User: The target is the addiction module toxin RelE from Bacteroidota: MCTFALKLHDSLPDKKKKIRKLYINGECYFDEFEKHVLKVHRKEYERIFSYISHYADGMLLPKTKMRVIDAKKIKFQLWEFKCKELRVYTFDDTNLNYRIIVNAGYKKSQPADIERLKRTVKKYINIKYE

The starting minibinder is: MEEELKSSSEEYIVLLDLDDKKEREAFEELLELARQGKIRLKVQRSKRGRFYEVYLPKNEEVERVLERLLR

A model of the two together, with the target as the first chain:
Amino acid sequence: MCTFALKLHDSLPDKKKKIRKLYINGECYFDEFEKHVLKVHRKEYERIFSYISHYADGMLLPKTKMRVIDAKKIKFQLWEFKCKELRVYTFDDTNLNYRIIVNAGYKKSQPADIERLKRTVKKYINIKYE
Amino acid sequence: MEEELKSSSEEYIVLLDLDDKKEREAFEELLELARQGKIRLKVQRSKRGRFYEVYLPKNEEVERVLERLLR
Repeated sequence: MCTFALKLHDSLPDKKKKIRKLYINGECYFDEFEKHVLKVHRKEYERIFSYISHYADGMLLPKTKMRVIDAKKIKFQLWEFKCKELRVYTFDDTNLNYRIIVNAGYKKSQPADIERLKRTVKKYINIKYE
Repeated sequence: MEEELKSSSEEYIVLLDLDDKKEREAFEELLELARQGKIRLKVQRSKRGRFYEVYLPKNEEVERVLERLLR
């Protein structure tokens, strides 16, 4: 049994681009990552969070900060935010007009994190829309 | 549907970090277009961090620069 929920991040704007965090069975991987990096990589986290915040205000970000992730078999567009070693993985649910934060990690683990992102988004689509 | 219309009618606002080589080169290219009289640039310091918010018209020359910079 897998349930999904979408919740706001209290510190992000919610007007131009609507950003939500994905909860899976009541747990949010992004929240756990955030707690961790605020302890050990606070300045880098603050910078990648500012990218997310500027995106939420409707700004275009260069691909050095926010980049398309190719996923040919997934109908929603996947995006990563990036700053030095930190990555935050998201997708656009165009039916809701939400950018949804799914997971995050370090550059070193990116191949595995992208595969997890893809599996999660496929499951999300199946449960919510199929 | 209404959001698509608003998006198509809006100015571009691009967040640039001029310490990044590619973003600086794109900015210099946009400045050259402005010097040639092809576009009018507006530049503001971002409220959050050391970034610049660059306001750009929707036109073909701007879009060619942005295509290289985005995605």

Expert: All structures and effects on binding here are computed estimates, untested by experiment.

User: What happens with binder replacements Arg48 to Phe and Glu53 to Arg?

Expert: Predicted affinity is lower. In a binder loop, Phe48 gives up arginine's salt bridge to target Asp57 and lies against target Ser50 and His54. Arg53, on the third strand, adds a hydrogen bond to that histidine. These mixed changes identify no single cause, and the starting design remains the current lead.

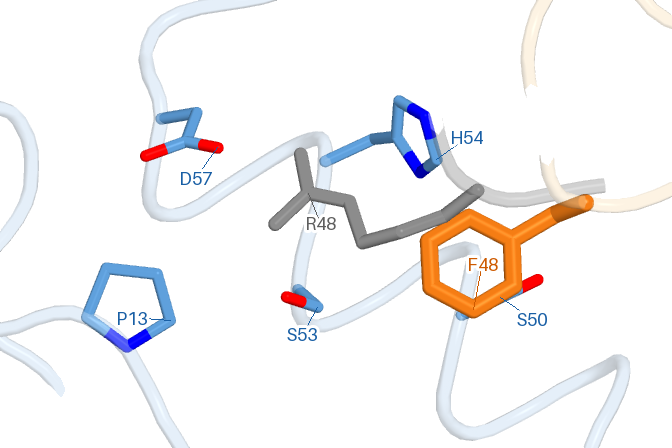
Arg48 to Phe near target Ser50, His54 and Asp57, with the old side chain gray, the new one orange and target residues blue. Throughout, dashed lines are the polar contacts of just the one model drawn; some don't hold up in repeat predictions, and the text doesn't count them.

User: And Arg48 to Lys, Arg50 to Gly, Glu61 to Leu and Arg71 to Lys?

Expert: The set is predicted to be neutral and is not kept. Lys48 preserves the bridge to target Asp57 but approaches the like charge of target Lys15. Terminal Lys71 retains target Val68 while losing Trp79. Binder positions 50 and 61 make no lasting contact.

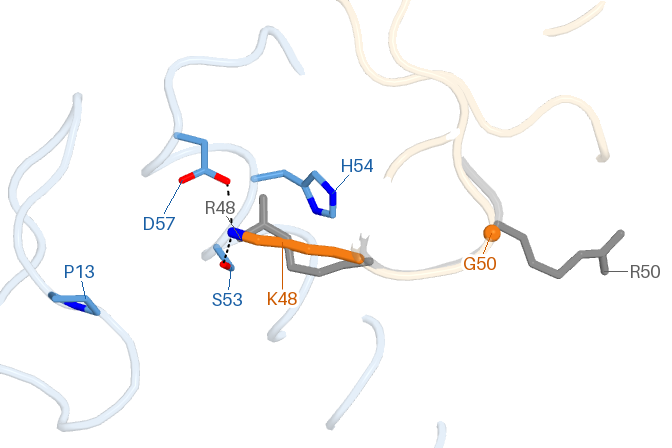
Arg48 to Lys and Arg50 to Gly, with target Ser53, His54 and Asp57.

User: What about Leu16 to Ala and Leu69 to Glu?

Expert: This variant is predicted to bind far more weakly, with no reliable placement. Binder Leu69, in the third helix, rests on target Pro62, which binder Leu16 only grazes. A carboxylate probably suits that nonpolar ring poorly.

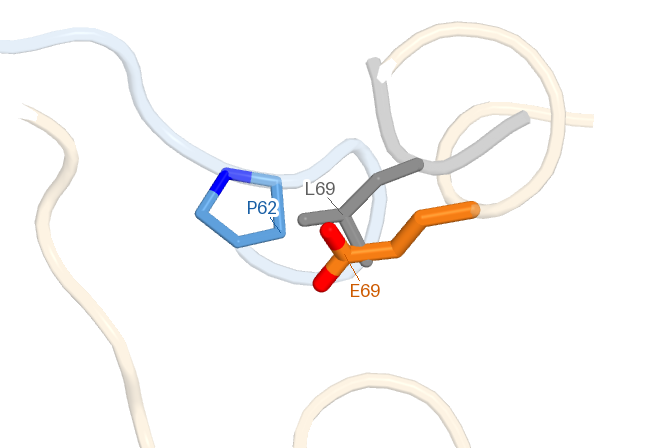
Leu69 to Glu, overlaid beside target Pro62.

User: Tyr12 to Trp, Phe51 to Gln, Arg68 to Asp and Leu70 to Phe?

Expert: The modelled interface deteriorates, and the binding position becomes uncertain. Binder Tyr12 and Leu70 normally meet target Leu60, where larger rings may not fit. Polar glutamine may also poorly replace binder Phe51 against target Tyr51.

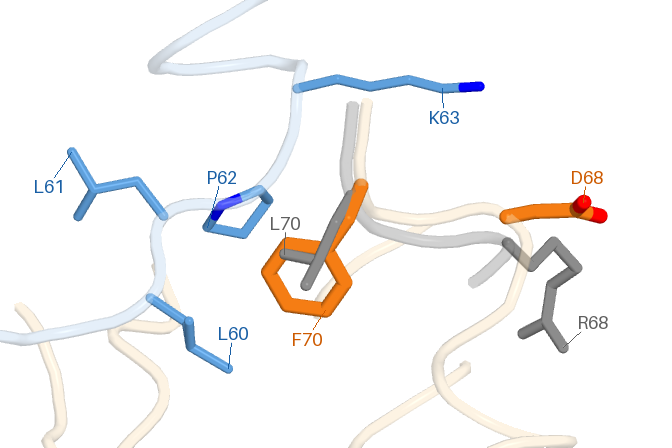
Leu70 to Phe and Arg68 to Asp, with target Leu60 through Lys63.

User: How do Asp17 to Ser and Phe51 to Leu fare?

Expert: They are expected to enhance affinity, making this the current lead. On the first strand, Ser17 hydrogen-bonds to target Lys65, which aspartate only brushes. Leu51, on the third, keeps target Tyr51 and trades His54 and Lys65 for Arg47. Either replacement could be responsible, and the gain comes despite binder Arg48 losing its salt bridge.

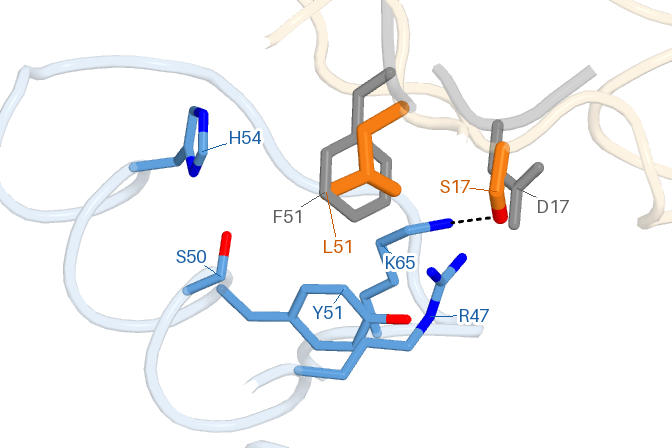
Phe51 to Leu and Asp17 to Ser, with target Arg47, Tyr51 and Lys65.

User: Leu15 to Met and Asp20 to Ala?

Expert: Predicted affinity is much lower, and no dependable complex emerges. Binder Leu15, on the first strand, sits against target His54 and Leu61, while loop residue Asp20 contacts target Thr64. Flexible methionine may fill leucine's space less snugly.

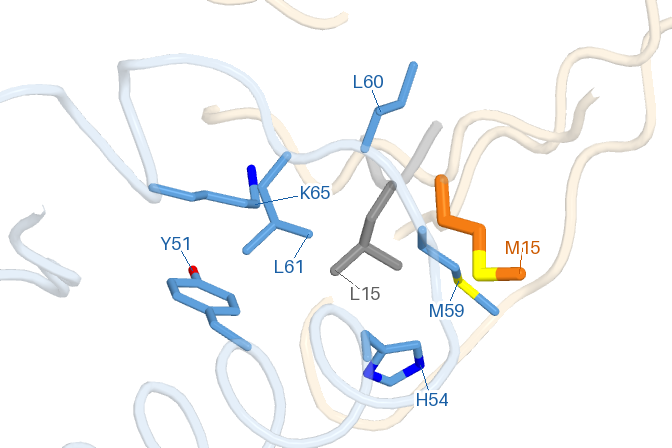
Leu15 to Met, overlaid among target His54, Leu60 and Leu61.

User: What follows from Leu69 to Ala and Arg71 to Gly?

Expert: They are predicted to be strongly deleterious, leaving the binder's position unresolved. Alanine offers target Pro62 less surface, and glycine removes the side chain lying on target Val68 and Trp79. Lost packing is a plausible cause.

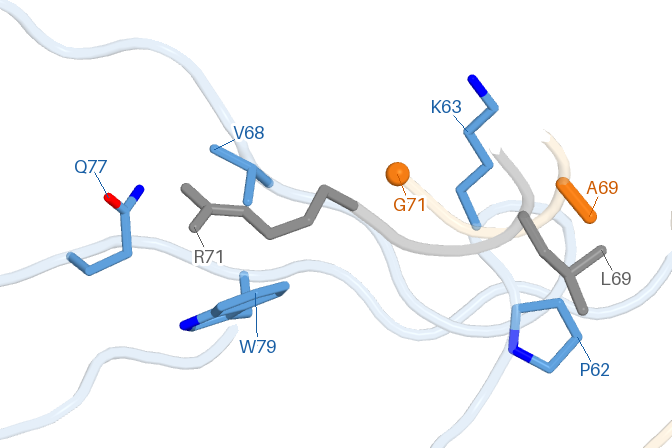
Arg71 to Gly and Leu69 to Ala, overlaid near target Pro62, Val68 and Trp79.

User: Val14 to Ile and Glu23 to Pro?

Expert: The pair is expected to reduce affinity sharply, with no trustworthy arrangement. Binder Glu23, in the second helix, touches target Pro62, hydrogen-bonds to Thr64 and pairs with the charge of Lys65. Proline cannot supply those polar bonds and may distort the helix. Ile14 also adds bulk beside target Leu60.

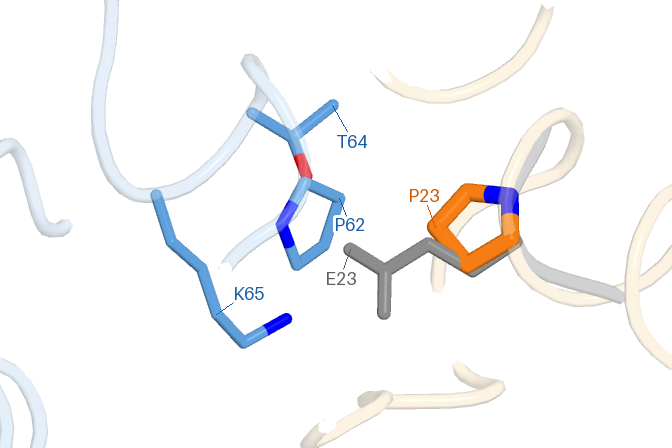
Glu23 to Pro, overlaid near target Pro62, Thr64 and Lys65.

User: How about Ile13 to Glu and Val14 to Ala?

Expert: The modelled interface deteriorates severely, and docking is unreliable. These first-strand residues cover target Met59 and Leu60 respectively, with Ile13 also bonding to the Leu60 backbone. Adding charge and trimming a side chain probably undermine this hydrophobic pairing.

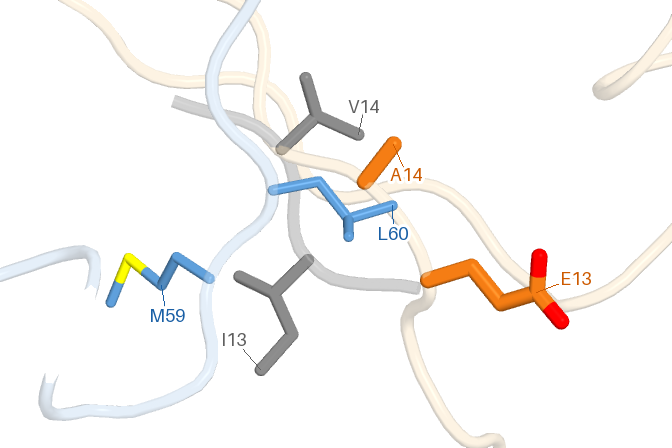
Ile13 to Glu and Val14 to Ala, overlaid beside target Met59 and Leu60.

User: Tyr12 to Leu, Ser17 to Ala, Arg50 to Phe and Glu53 to Trp?

Expert: This variant is predicted to bind much more weakly, without a settled orientation. Alanine lacks the hydroxyl that bonds to target Lys65, and tryptophan may crowd target Met59, but the replacements' effects cannot be separated.

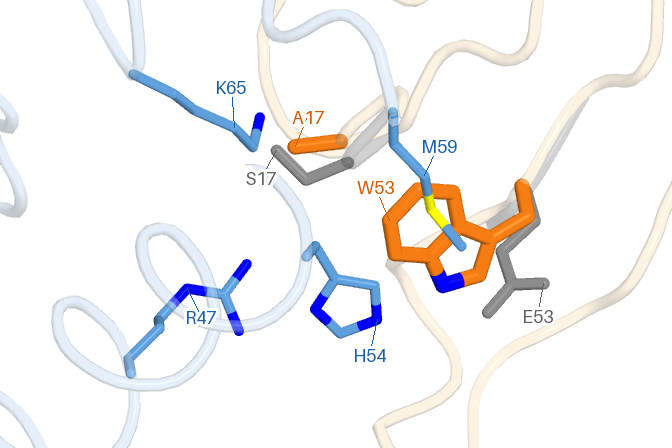
Glu53 to Trp and Ser17 to Ala, overlaid near target His54, Met59 and Lys65.

User: And Leu15 to Val, Glu23 to Trp, Leu69 to Arg and Leu70 to Met?

Expert: Predicted affinity is far lower, and the new contacts are unknown. All the original residues grip the target loop spanning Leu60 to Lys65. Removing the acid facing target Lys65 and placing a charge against target Pro62 are both plausible costs.

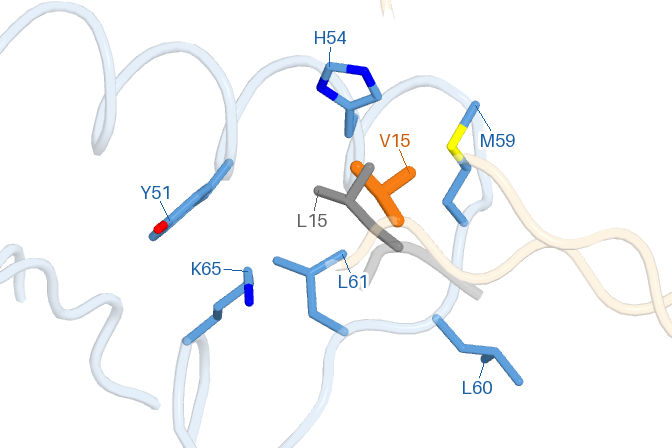
Leu15 to Val, overlaid among target His54, Leu60 and Leu61.

User: Ile13 to Val, Leu16 to Phe, Arg50 to Gln and Leu66 to Tyr?

Expert: Together they are predicted to be highly deleterious. Val13 preserves isoleucine's contacts, and the others stay marginal. Despite some new packing elsewhere, binder Leu69 loses target Pro62 and its backbone bond to Lys63, while binder Leu70 leaves target Leu60. Bulky Tyr66 might displace the end of the third helix.

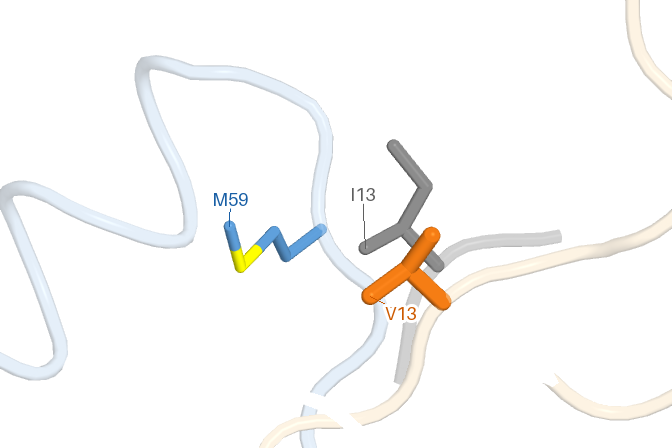
Ile13 to Val beside target Met59.

User: What do Glu23 to Ala and Arg71 to Gly do?

Expert: They are expected to reduce affinity greatly, and the model cannot place the binder reliably. Alanine forfeits the polar bonds to target Thr64 and Lys65, and glycine the packing against target Trp79, probably loosening separate anchors at once.

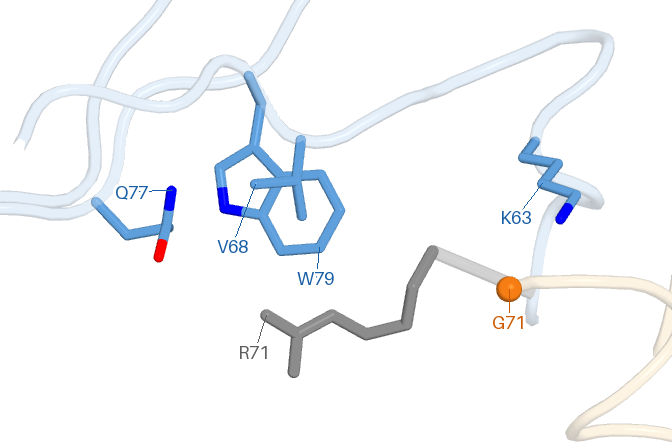
Arg71 to Gly, overlaid near target Val68 and Trp79.

User: Glu23 to Met and Leu69 to Gly?

Expert: The variant is predicted to bind far more weakly, with no convincing complex. Both original side chains flank target Pro62. Methionine has no charge to offer target Lys65, while glycine removes packing and may fray the helix.

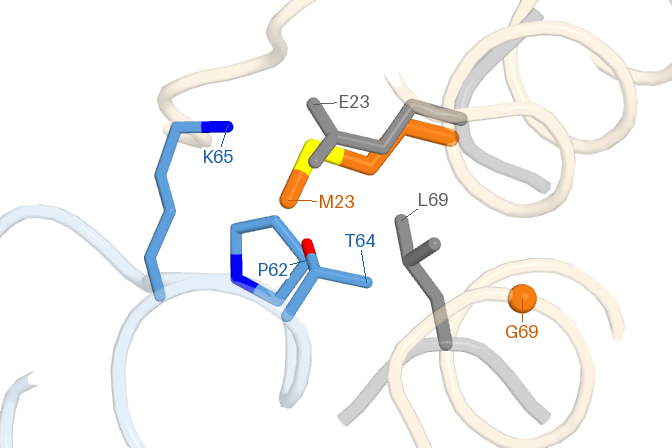
Glu23 to Met and Leu69 to Gly, overlaid near target Pro62, Thr64 and Lys65.

User: Lys21 to Pro and Gly49 to Pro?

Expert: Predicted affinity is higher, and both join the current lead. The backbone of Pro49 hydrogen-bonds to target Arg47, which glycine scarcely reaches, and binder Arg48 gains a salt bridge to target Glu46. Position 21 has no stable target contact either way. The prolines may stiffen the loop and the start of the second helix.

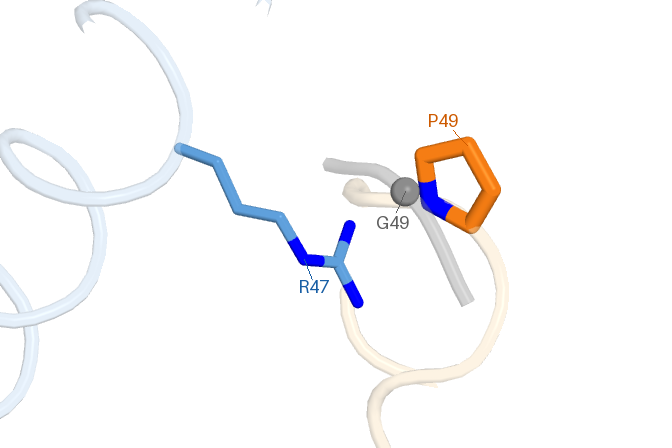
Gly49 to Pro beside target Arg47.

User: What about Ile13 to Met, Leu15 to Ile, Glu23 to Val and Arg68 to His?

Expert: The modelled interface deteriorates drastically, and the binder relocates. Met13 and Ile15 form backbone bonds with target Leu6 and Phe4 instead of Leu60, while binder Val23 and His68 disengage. This suggests that the exposed strand needs suitable side chains around it to select its site.

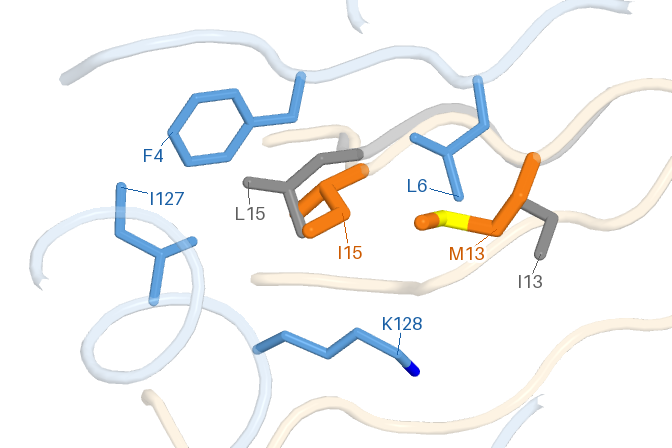
Leu15 to Ile and Ile13 to Met, overlaid near target Phe4, Leu6, Ile127 and Lys128.

User: Met1 to Asn, Tyr12 to Gln, Ser46 to Thr and Arg48 to Phe?

Expert: This variant is predicted to bind more tightly and becomes the current lead. Phe48 exchanges a salt bridge for broader packing along the target helix at Glu46, Arg47 and Ser50. Gln12 keeps target Leu60, Thr46 loses serine's bond to target His54, and binder Asn1 stays off the interface. Elsewhere, binder Glu53 bonds to that histidine and Val14 reaches target Pro62, although binder Pro49 and Leu51 lose interactions with target Arg47. Phe48 also appears in the unfavorable first variant, so its surroundings or accompanying replacements probably matter.

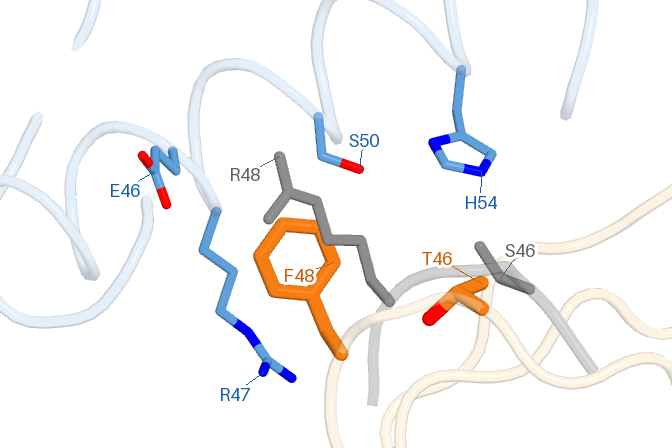
Arg48 to Phe and Ser46 to Thr, with target Glu46, Arg47, Ser50 and His54.

User: And Glu23 to Asp, Glu53 to Arg, Glu63 to Ala and Arg71 to Asn?

Expert: The modelled interface improves, so all enter the current lead. Asp23 preserves glutamate's contacts with a shorter acid, Arg53 retains target His54 and Met59, and binder position 63 remains unengaged. Asn71 hydrogen-bonds to the target backbone at Met66 and Val68, keeping Trp79 and adding Arg67. Binder Asp20 now forms a salt bridge with target Lys65 as binder Ser17 releases it. These new polar bonds may explain the gain, though no replacement is isolated.

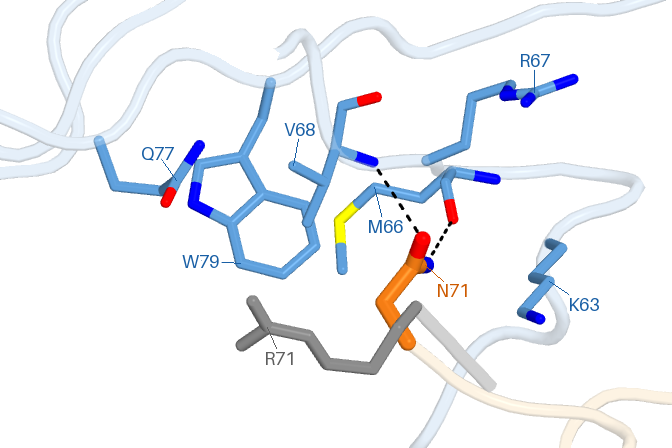
Arg71 to Asn among target Met66, Arg67, Val68 and Trp79.

User: Asp23 to Tyr and Arg68 to Val?

Expert: Predicted affinity is much lower, with no well-defined binding position. Binder Arg68 only skims target Lys63, so the likelier cost is exchanging the small acid at target Thr64 and Lys65 for a large neutral ring.

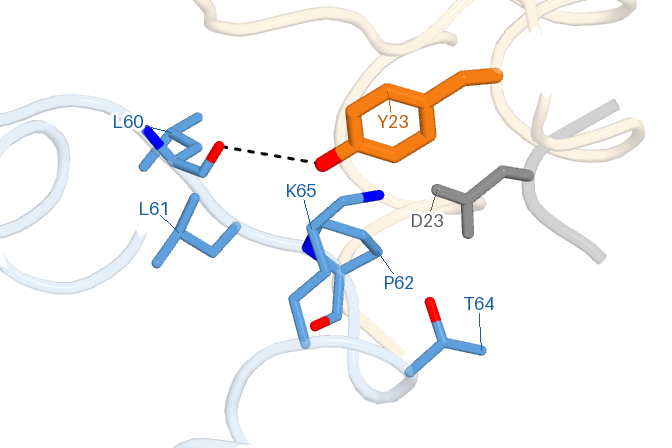
Asp23 to Tyr near target Pro62, Thr64 and Lys65.

User: Which design comes out best?

Expert: The current lead, which has a confidently modelled interface and is predicted to bind far more tightly than the start. It carries Asn1, Gln12, Ser17, Pro21, Asp23, Thr46, Phe48, Pro49, Leu51, Arg53, Ala63 and Asn71.

Its sequence is: NEEELKSSSEEQIVLLSLDDPKDREAFEELLELARQGKIRLKVQRTKFPRLYRVYLPKNEEVARVLERLLN

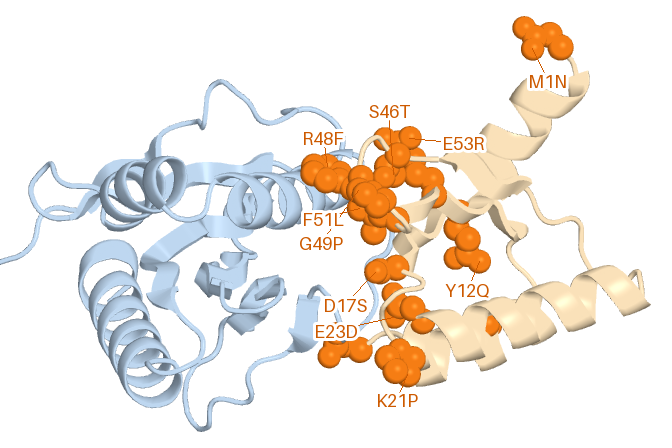
The final complex, with the target pale blue, the binder pale orange and replaced side chains as orange spheres.

User: What does this target want from a binder?

Expert: The predictions favor enclosing the target loop from Met59 to Lys65. Hydrophobic binder residues Ile13, Val14 and Leu15 run alongside it, with backbone bonds to target Leu60, while binder Leu69 and Leu70 cover target Pro62 and Leu60. Acids at binder positions 20 and 23 complement target Lys65.

Around that core, the favored binder sets nonpolar Phe48 and Leu51 against the target helix, with hydrogen bonds from Ser17 and the Pro49 backbone to target Arg47, and from Arg53 to target His54. Binder position 71 suits a side chain that both packs and hydrogen-bonds, as asparagine does.

Because replacements always come in groups, individual preferences remain inferences. Still, the predictions argue against removing the acid at binder position 23, shrinking or charging the hydrophobic core residues, and stripping position 71 to glycine.